Researcher: The target is a DUF3489 domain-containing protein from Erythrobacteraceae, possibly just one domain of it, and the binder is a nanobody.

The target sequence is: MARSAKAISNPVITDSPLPRPSKIDAVIALLRRSEGATLGEIIDQTGWQPHSTRAVLTGLRKKGHTLEKAKRDEVTCYRIAEPA

The starting nanobody is: QVQLVESGGGMVQPGGSLRLSCAASGFTDYLSEMSWVRRAPGKGPEWVSTIDLFDGDENYADSVKGRFTISRDNAKNTLYLQMNSLKPEDTALYYCAAPDYRTFRSHWGQGTQVTVSS

Folding the sequences together gives this model.
Amino acid sequence: MARSAKAISNPVITDSPLPRPSKIDAVIALLRRSEGATLGEIIDQTGWQPHSTRAVLTGLRKKGHTLEKAKRDEVTCYRIAEPA
Amino acid sequence: QVQLVESGGGMVQPGGSLRLSCAASGFTDYLSEMSWVRRAPGKGPEWVSTIDLFDGDENYADSVKGRFTISRDNAKNTLYLQMNSLKPEDTALYYCAAPDYRTFRSHWGQGTQVTVSS
């Protein structure tokens, strides 16, 4: 008995990505671009309200990645920076 | 830290109905959507339906549109899947899943079996 029944019944699915990419996966992809993303770009991708979108950015900041702010054409944009 | 527990599966005849539940517990503050995913015998996982937890937007696979309804009770942290007009091809292990935007992990339940046969 090398593995538990949990491992046989669910291990692939619990370690696998969703078979359909989530909105948050799309947001993270936008934030990992060299140019990052503005709040408006994230809202356009997800359809979220501004307050929900800001809450997500706050939660991402707590993960240990650095969420940088910069200006692009006078608009604040956000980017996930590589760890130092 | 987040636990998802599905229930409501069982055996039903074709044309019948079932309602699945998924109770979410633990630290759920960073969930952005919840989904139903099913795995039929000998098949890979198939996405069924998703509800967005911020705006309530519902999406369905073409194979279940018009027959299945996803919903959520925010006060109870419970996701539902109402399955009507069930067919033998709906036979599968049904999972609840939720991406967590703080950890970049998806949480999965253990699954609940739905069997549609005479």

Where is the site?

Modeller: It spans a helical surface, including target K23, I24, I28, V56 and L60, nearby loop residues such as W48 and K63, and an extended stretch from about N10 to S22. Numbering is sequential along each chain, with no antibody scheme. All the structures and effects here come from computation rather than experiment.

Researcher: Call the best design at each point the template. What does D55I, in the binder's CDR2, do to the starting one?

Modeller: It is expected to reduce affinity. Binder D55 forms a salt bridge with target K23, which the uncharged isoleucine cannot keep. That loss is a plausible cause, though the variant cannot be placed reliably on the target.

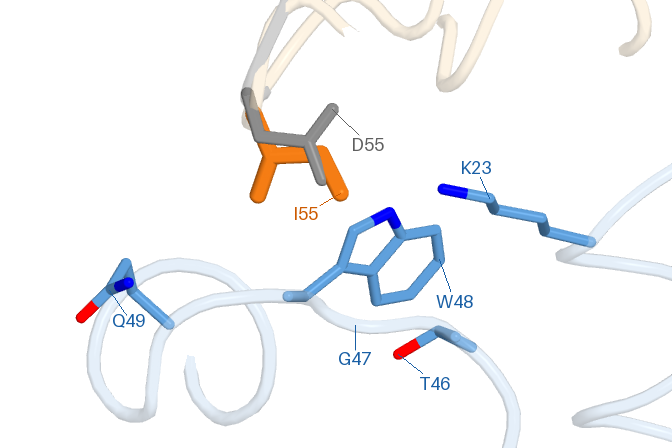
D55I laid onto the template's pose near target K23, W48 and Q49, with the old side chain gray, the new one orange and target residues blue. Only one of the repeated predictions is pictured each time, with dashes for its possible hydrogen bonds; the text follows the consensus of the predictions, so the two can differ.

Researcher: What about S106N, in CDR3?

Modeller: This variant is a better predicted binder and becomes the template. Serine only grazes target L18, whereas the longer asparagine rests against it. Binder S32 also gains contact with target I24, while the binder's G109 backbone loses a hydrogen bond to target N10. The closer fit may outweigh that loss.

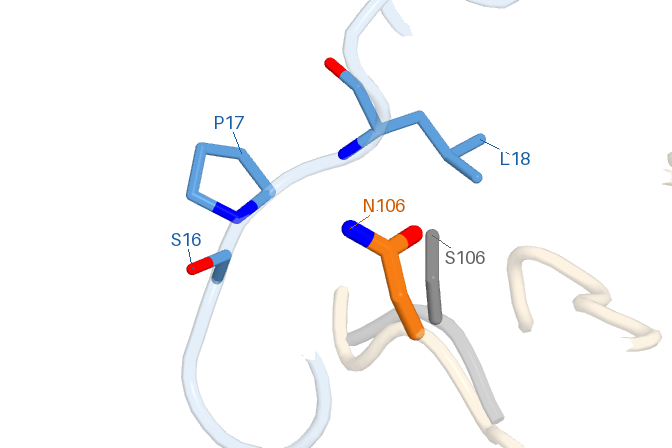
S106N beside target S16, P17 and L18.

Researcher: How does Y30D fare in CDR1?

Modeller: Predicted affinity falls, so tyrosine stays. It lies against target G59, where the lack of a side chain leaves room for a broad ring to approach the helix. The short, charged aspartate finds no lasting partner, and binder S32 loses contact with target W48.

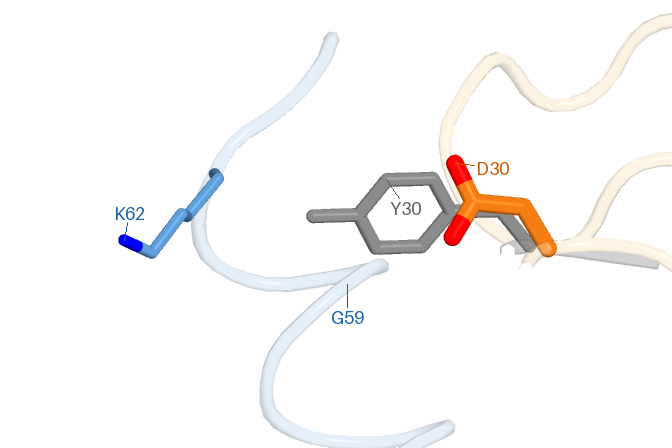
Y30D near target G59 and K62.

Researcher: And replacing a CDR3 ring with a charge, F104R?

Modeller: That is expected to enhance affinity greatly, and it joins N106 in the template. Phenylalanine sits against target I28, L60 and H65. Arginine keeps those contacts and adds a hydrogen bond to the L60 backbone. Its long stem apparently stands in for the ring while its tip supplies polar bonding, enough to offset the nearby positive charge of target R32 and a lost contact between binder W108 and target T14.

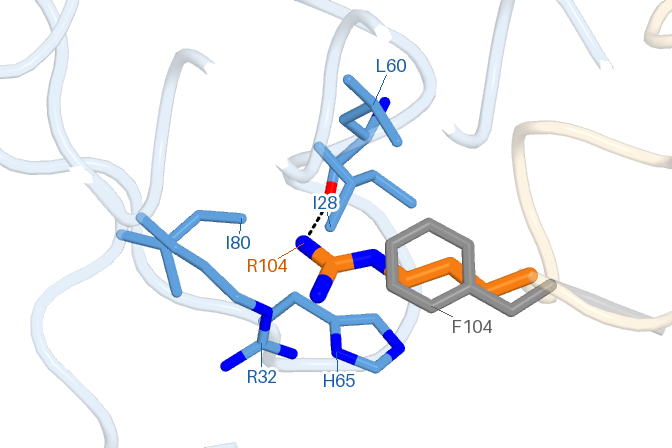
F104R among target I28, R32, L60 and H65.

Researcher: What happens if position 106 now goes back to serine, N106S?

Modeller: The result is a much poorer predicted binder. In this template, binder N106 hydrogen-bonds through its backbone to target D15 and through its side chain to the backbone of target S16. Serine may be too short to support that arrangement, but the variant's placement is too uncertain to tell.

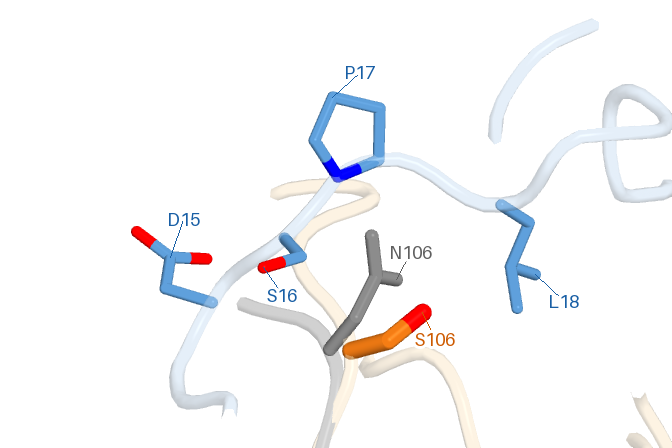
N106S overlaid on the template's pose beside target D15, S16 and L18.

Researcher: What does adding a hydroxyl in CDR2 do, with F54Y?

Modeller: It sharply reduces predicted affinity. Both rings contact target W48, S52 and V56. Elsewhere, binder R104 loses its packing against target L60, while binder R102 and N106 gain contacts with target G59 and L18, respectively. The hydroxyl may be costly to bury, but the contacts do not clearly explain so large a drop.

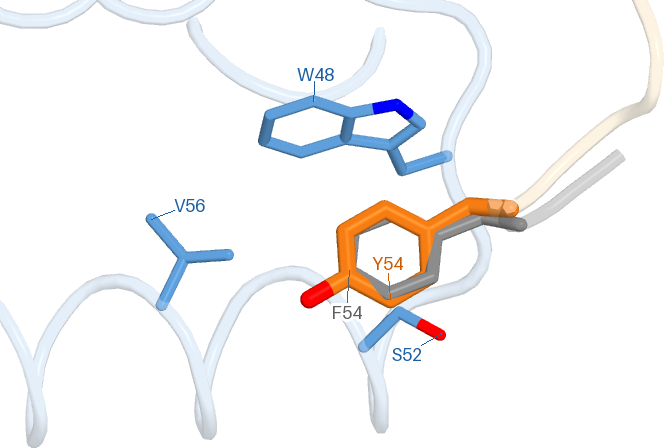
F54Y against target W48, S52 and V56.

Researcher: And P99L, in CDR3?

Modeller: A large loss of affinity is expected. Proline nestles against target L18 and S22, whereas leucine only brushes S22 and I24. Binder Y30 and S32 lose their contacts, although binder R39, P45 and D57 gain some. Proline restricts the backbone, so it may hold CDR3 in a shape that also lets CDR1 settle on the target.

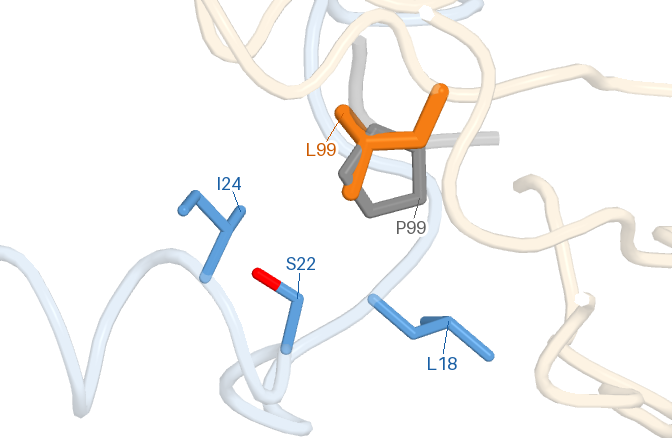
P99L near target L18, S22 and I24.

Researcher: How about a hydrophobic replacement at 106, N106L?

Modeller: It is a far poorer predicted binder. Leucine touches target I13 and L18, but the hydrogen bonds to D15 and S16 disappear and the nanobody shifts. Despite some new contacts elsewhere, binder E33 loses its bond to the target K23 backbone. Nonpolar contact seems a poor substitute for pairing with the target's extended stretch.

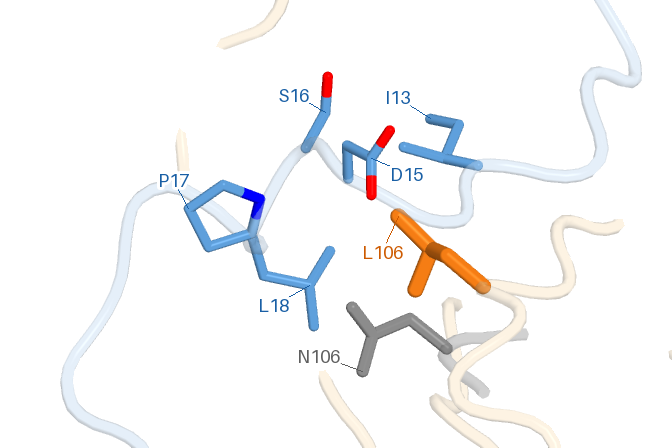
N106L alongside target I13, D15, S16 and L18.

Researcher: And a polar ring there, N106H?

Modeller: This too should reduce affinity greatly, according to the prediction. Histidine lies along target S16, P17 and L18 and hydrogen-bonds to D25, but gives up the bonds to D15 and S16. Binder R104 also loses its bond to the target L60 backbone. Which hydrogen bonds form appears to matter more than polarity alone.

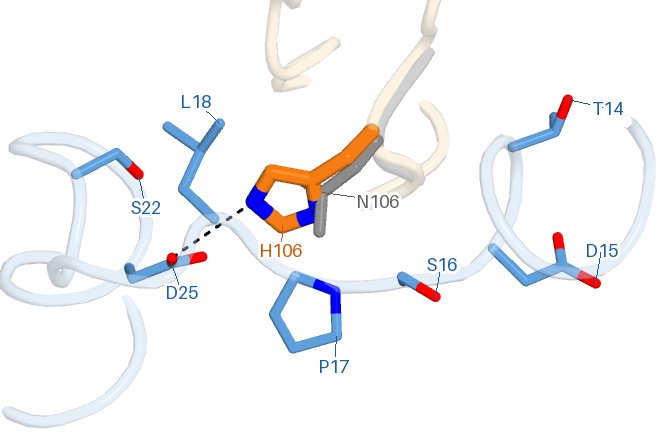
N106H with target D15, S16, P17, L18 and D25.

Researcher: What does E33S do in CDR1?

Modeller: Modelled binding is much weaker. Glutamate touches target S22 and accepts a hydrogen bond from the K23 backbone, near the start of a helix, where a negative charge is often favorable. Serine lacks both that reach and that charge. This is an inference from the template, since the variant has no dependable pose.

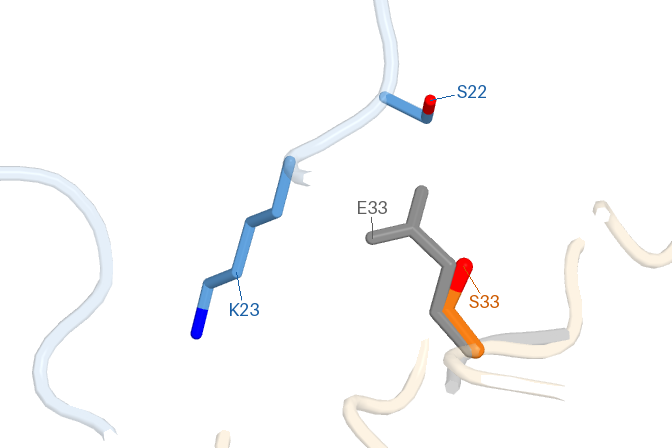
E33S laid onto the template's pose near target S22 and K23.

Researcher: Back in CDR2, what about D55E?

Modeller: It is expected to enhance affinity, and the template now carries E55 with R104 and N106. In the preceding template, aspartate only skims target K23, G47 and W48. Glutamate, one methylene longer, leans on W48 and hydrogen-bonds to the Q49 backbone. Target K23 also gains a salt bridge with binder D57 and contact with binder E33. The extra reach probably lets these acidic residues each find a partner.

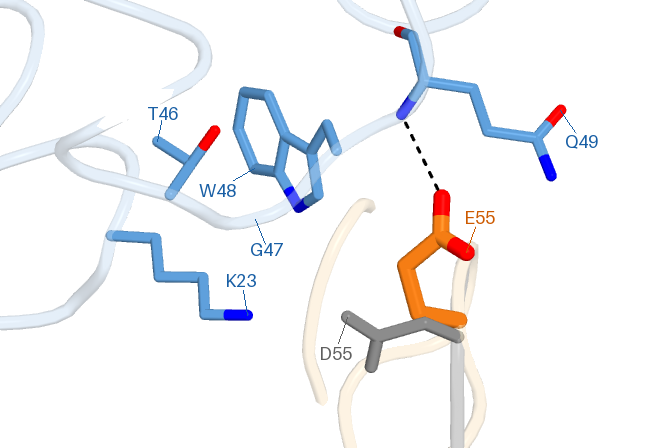
D55E beside target K23, G47, W48 and Q49.

Researcher: How does its neighbor respond to F54R?

Modeller: That variant is a much poorer predicted binder. Phenylalanine spans target W48, S52 and V56, while arginine keeps only W48. Unlike at position 104, arginine here neither preserves the packing nor adds a hydrogen bond, which suggests that this patch prefers a nonpolar ring.

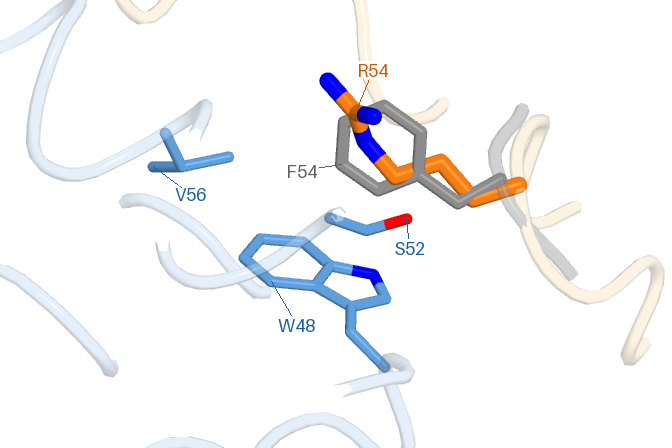
F54R with target W48, S52 and V56.

Researcher: What about exchanging one positive residue for another in CDR3, R102K?

Modeller: Affinity is predicted to drop steeply. Arginine lies against target K62 and K63 despite their like charge, and the lysine variant has no trustworthy placement. Since the charge is unchanged, arginine's length or its flat guanidinium group may be what counts.

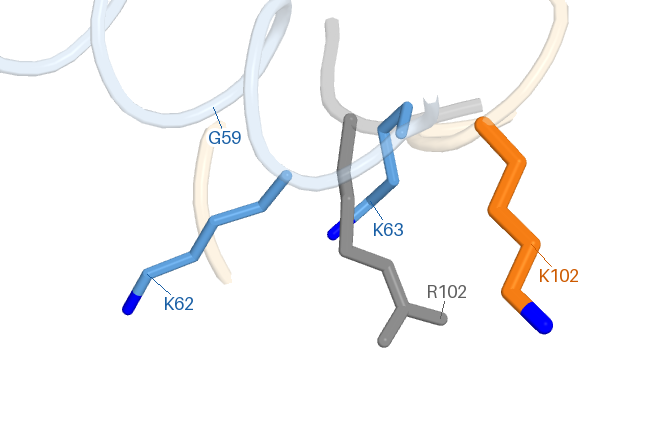
R102K near target G59, K62 and K63.

Researcher: And removing that charge with R102S?

Modeller: That is also expected to reduce affinity greatly. Serine removes the like charge beside target K63 and still touches that residue, but no longer reaches K62. Other contacts rearrange: binder Y30 picks up target K62, for example, while binder R104 loses target I28. Any relief from repulsion seems too small to pay for the altered packing.

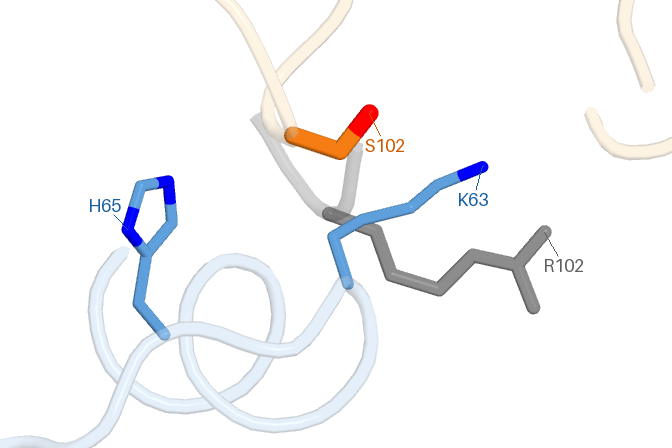
R102S near target K63 and H65, with the template laid onto the variant's pose.

Researcher: What does D57W do in CDR2?

Modeller: It gives a far poorer predicted binder. Aspartate forms a salt bridge with target K23, and tryptophan replaces that charge with a bulky neutral ring. Either the lost pairing or the bulk could be responsible, as the variant's position on the target is unresolved.

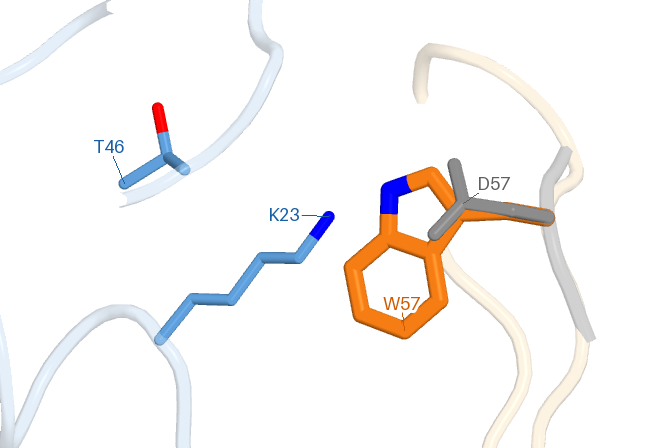
D57W superimposed on the template's pose near target K23 and T46.

Researcher: And a small polar residue at 54, F54N?

Modeller: Expected affinity is much lower. Like arginine, asparagine retains target W48 but loses S52 and V56. Taken with the tyrosine variant, this suggests that the position needs both the breadth of a ring and a nonpolar edge.

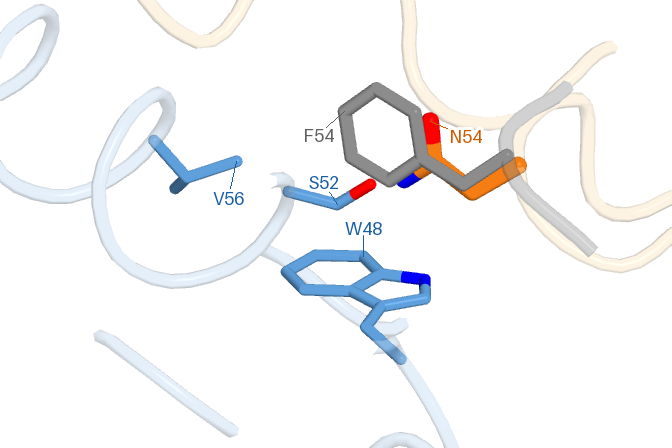
F54N beside target W48, S52 and V56.

Researcher: What if the side chain at 106 is removed, with N106G?

Modeller: The variant is a much poorer predicted binder. The bonds to target D15 and S16 vanish, and glycine makes no consistent contact. Binder L93 and P99 also lose touch with target N10 and S22, respectively. Glycine could in principle make the backbone bonds, so asparagine's side chain probably helps to hold that backbone in place.

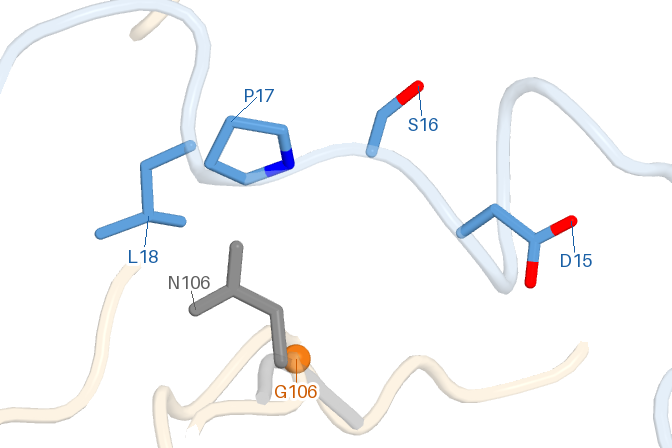
N106G alongside target D15, S16, P17 and L18.

Researcher: How does the neutral replacement R104Q fare in CDR3?

Modeller: It is expected to reduce affinity, so arginine stays. Glutamine keeps contact with target I28 and L60 and avoids the like charge of R32. However, it loses the H65 contact, the hydrogen bond to the L60 backbone, and a salt bridge that arginine makes with target E82 in this template. Binder R102 also parts from target K63. Arginine's tip thus seems to bring more than it costs.

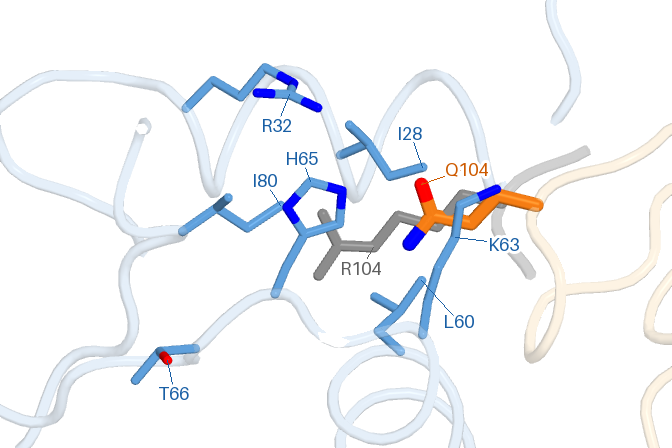
R104Q among target I28, R32, L60, K63 and H65.

Researcher: Which design comes out best overall?

Modeller: The one carrying D55E, F104R and S106N. It is a far better predicted binder than the start, and its interface is modelled with confidence.

Its sequence is: QVQLVESGGGMVQPGGSLRLSCAASGFTDYLSEMSWVRRAPGKGPEWVSTIDLFEGDENYADSVKGRFTISRDNAKNTLYLQMNSLKPEDTALYYCAAPDYRTRRNHWGQGTQVTVSS

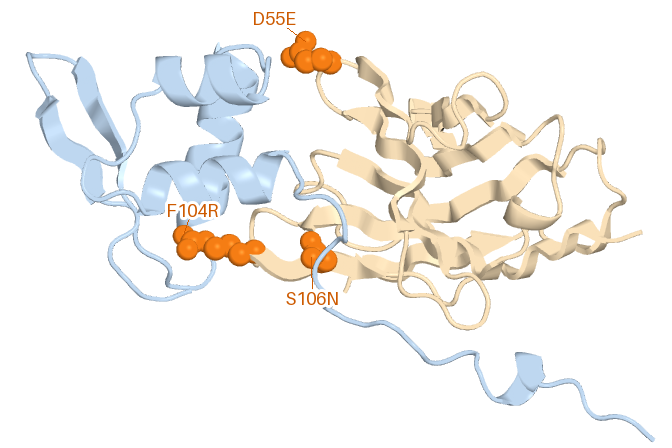
The whole final complex, with the target pale blue, the binder pale orange and the side chains that differ from the start as orange spheres.

Researcher: So what does this target want from a binder?

Modeller: Around target K23 and W48, the predictions favor acidic binder residues: D52 and D57 for salt bridges to the lysine, and the longer E33 and E55 to reach the target backbone. Along the neighboring helix, they favor phenylalanine at binder position 54 and tyrosine at 30.

In CDR3, they favor proline at 99, arginine at 102 and 104 for reach and packing, and asparagine at 106 to pair with target D15 and S16. Binder Y101 and R105 and framework residues such as W47 and W108 also contact the target, though, as with D52, no variant tests them.

The predictions argue against trading the acids at 33, 55 or 57 for short or hydrophobic neutral residues, putting aspartate at 30, adding polarity at 54, shortening either arginine, or giving up the hydrogen bonds at 106 for more bulk. Even close replacements such as F54Y and R102K carry large predicted costs, so the length and shape of a side chain deserve as much attention as its chemical class.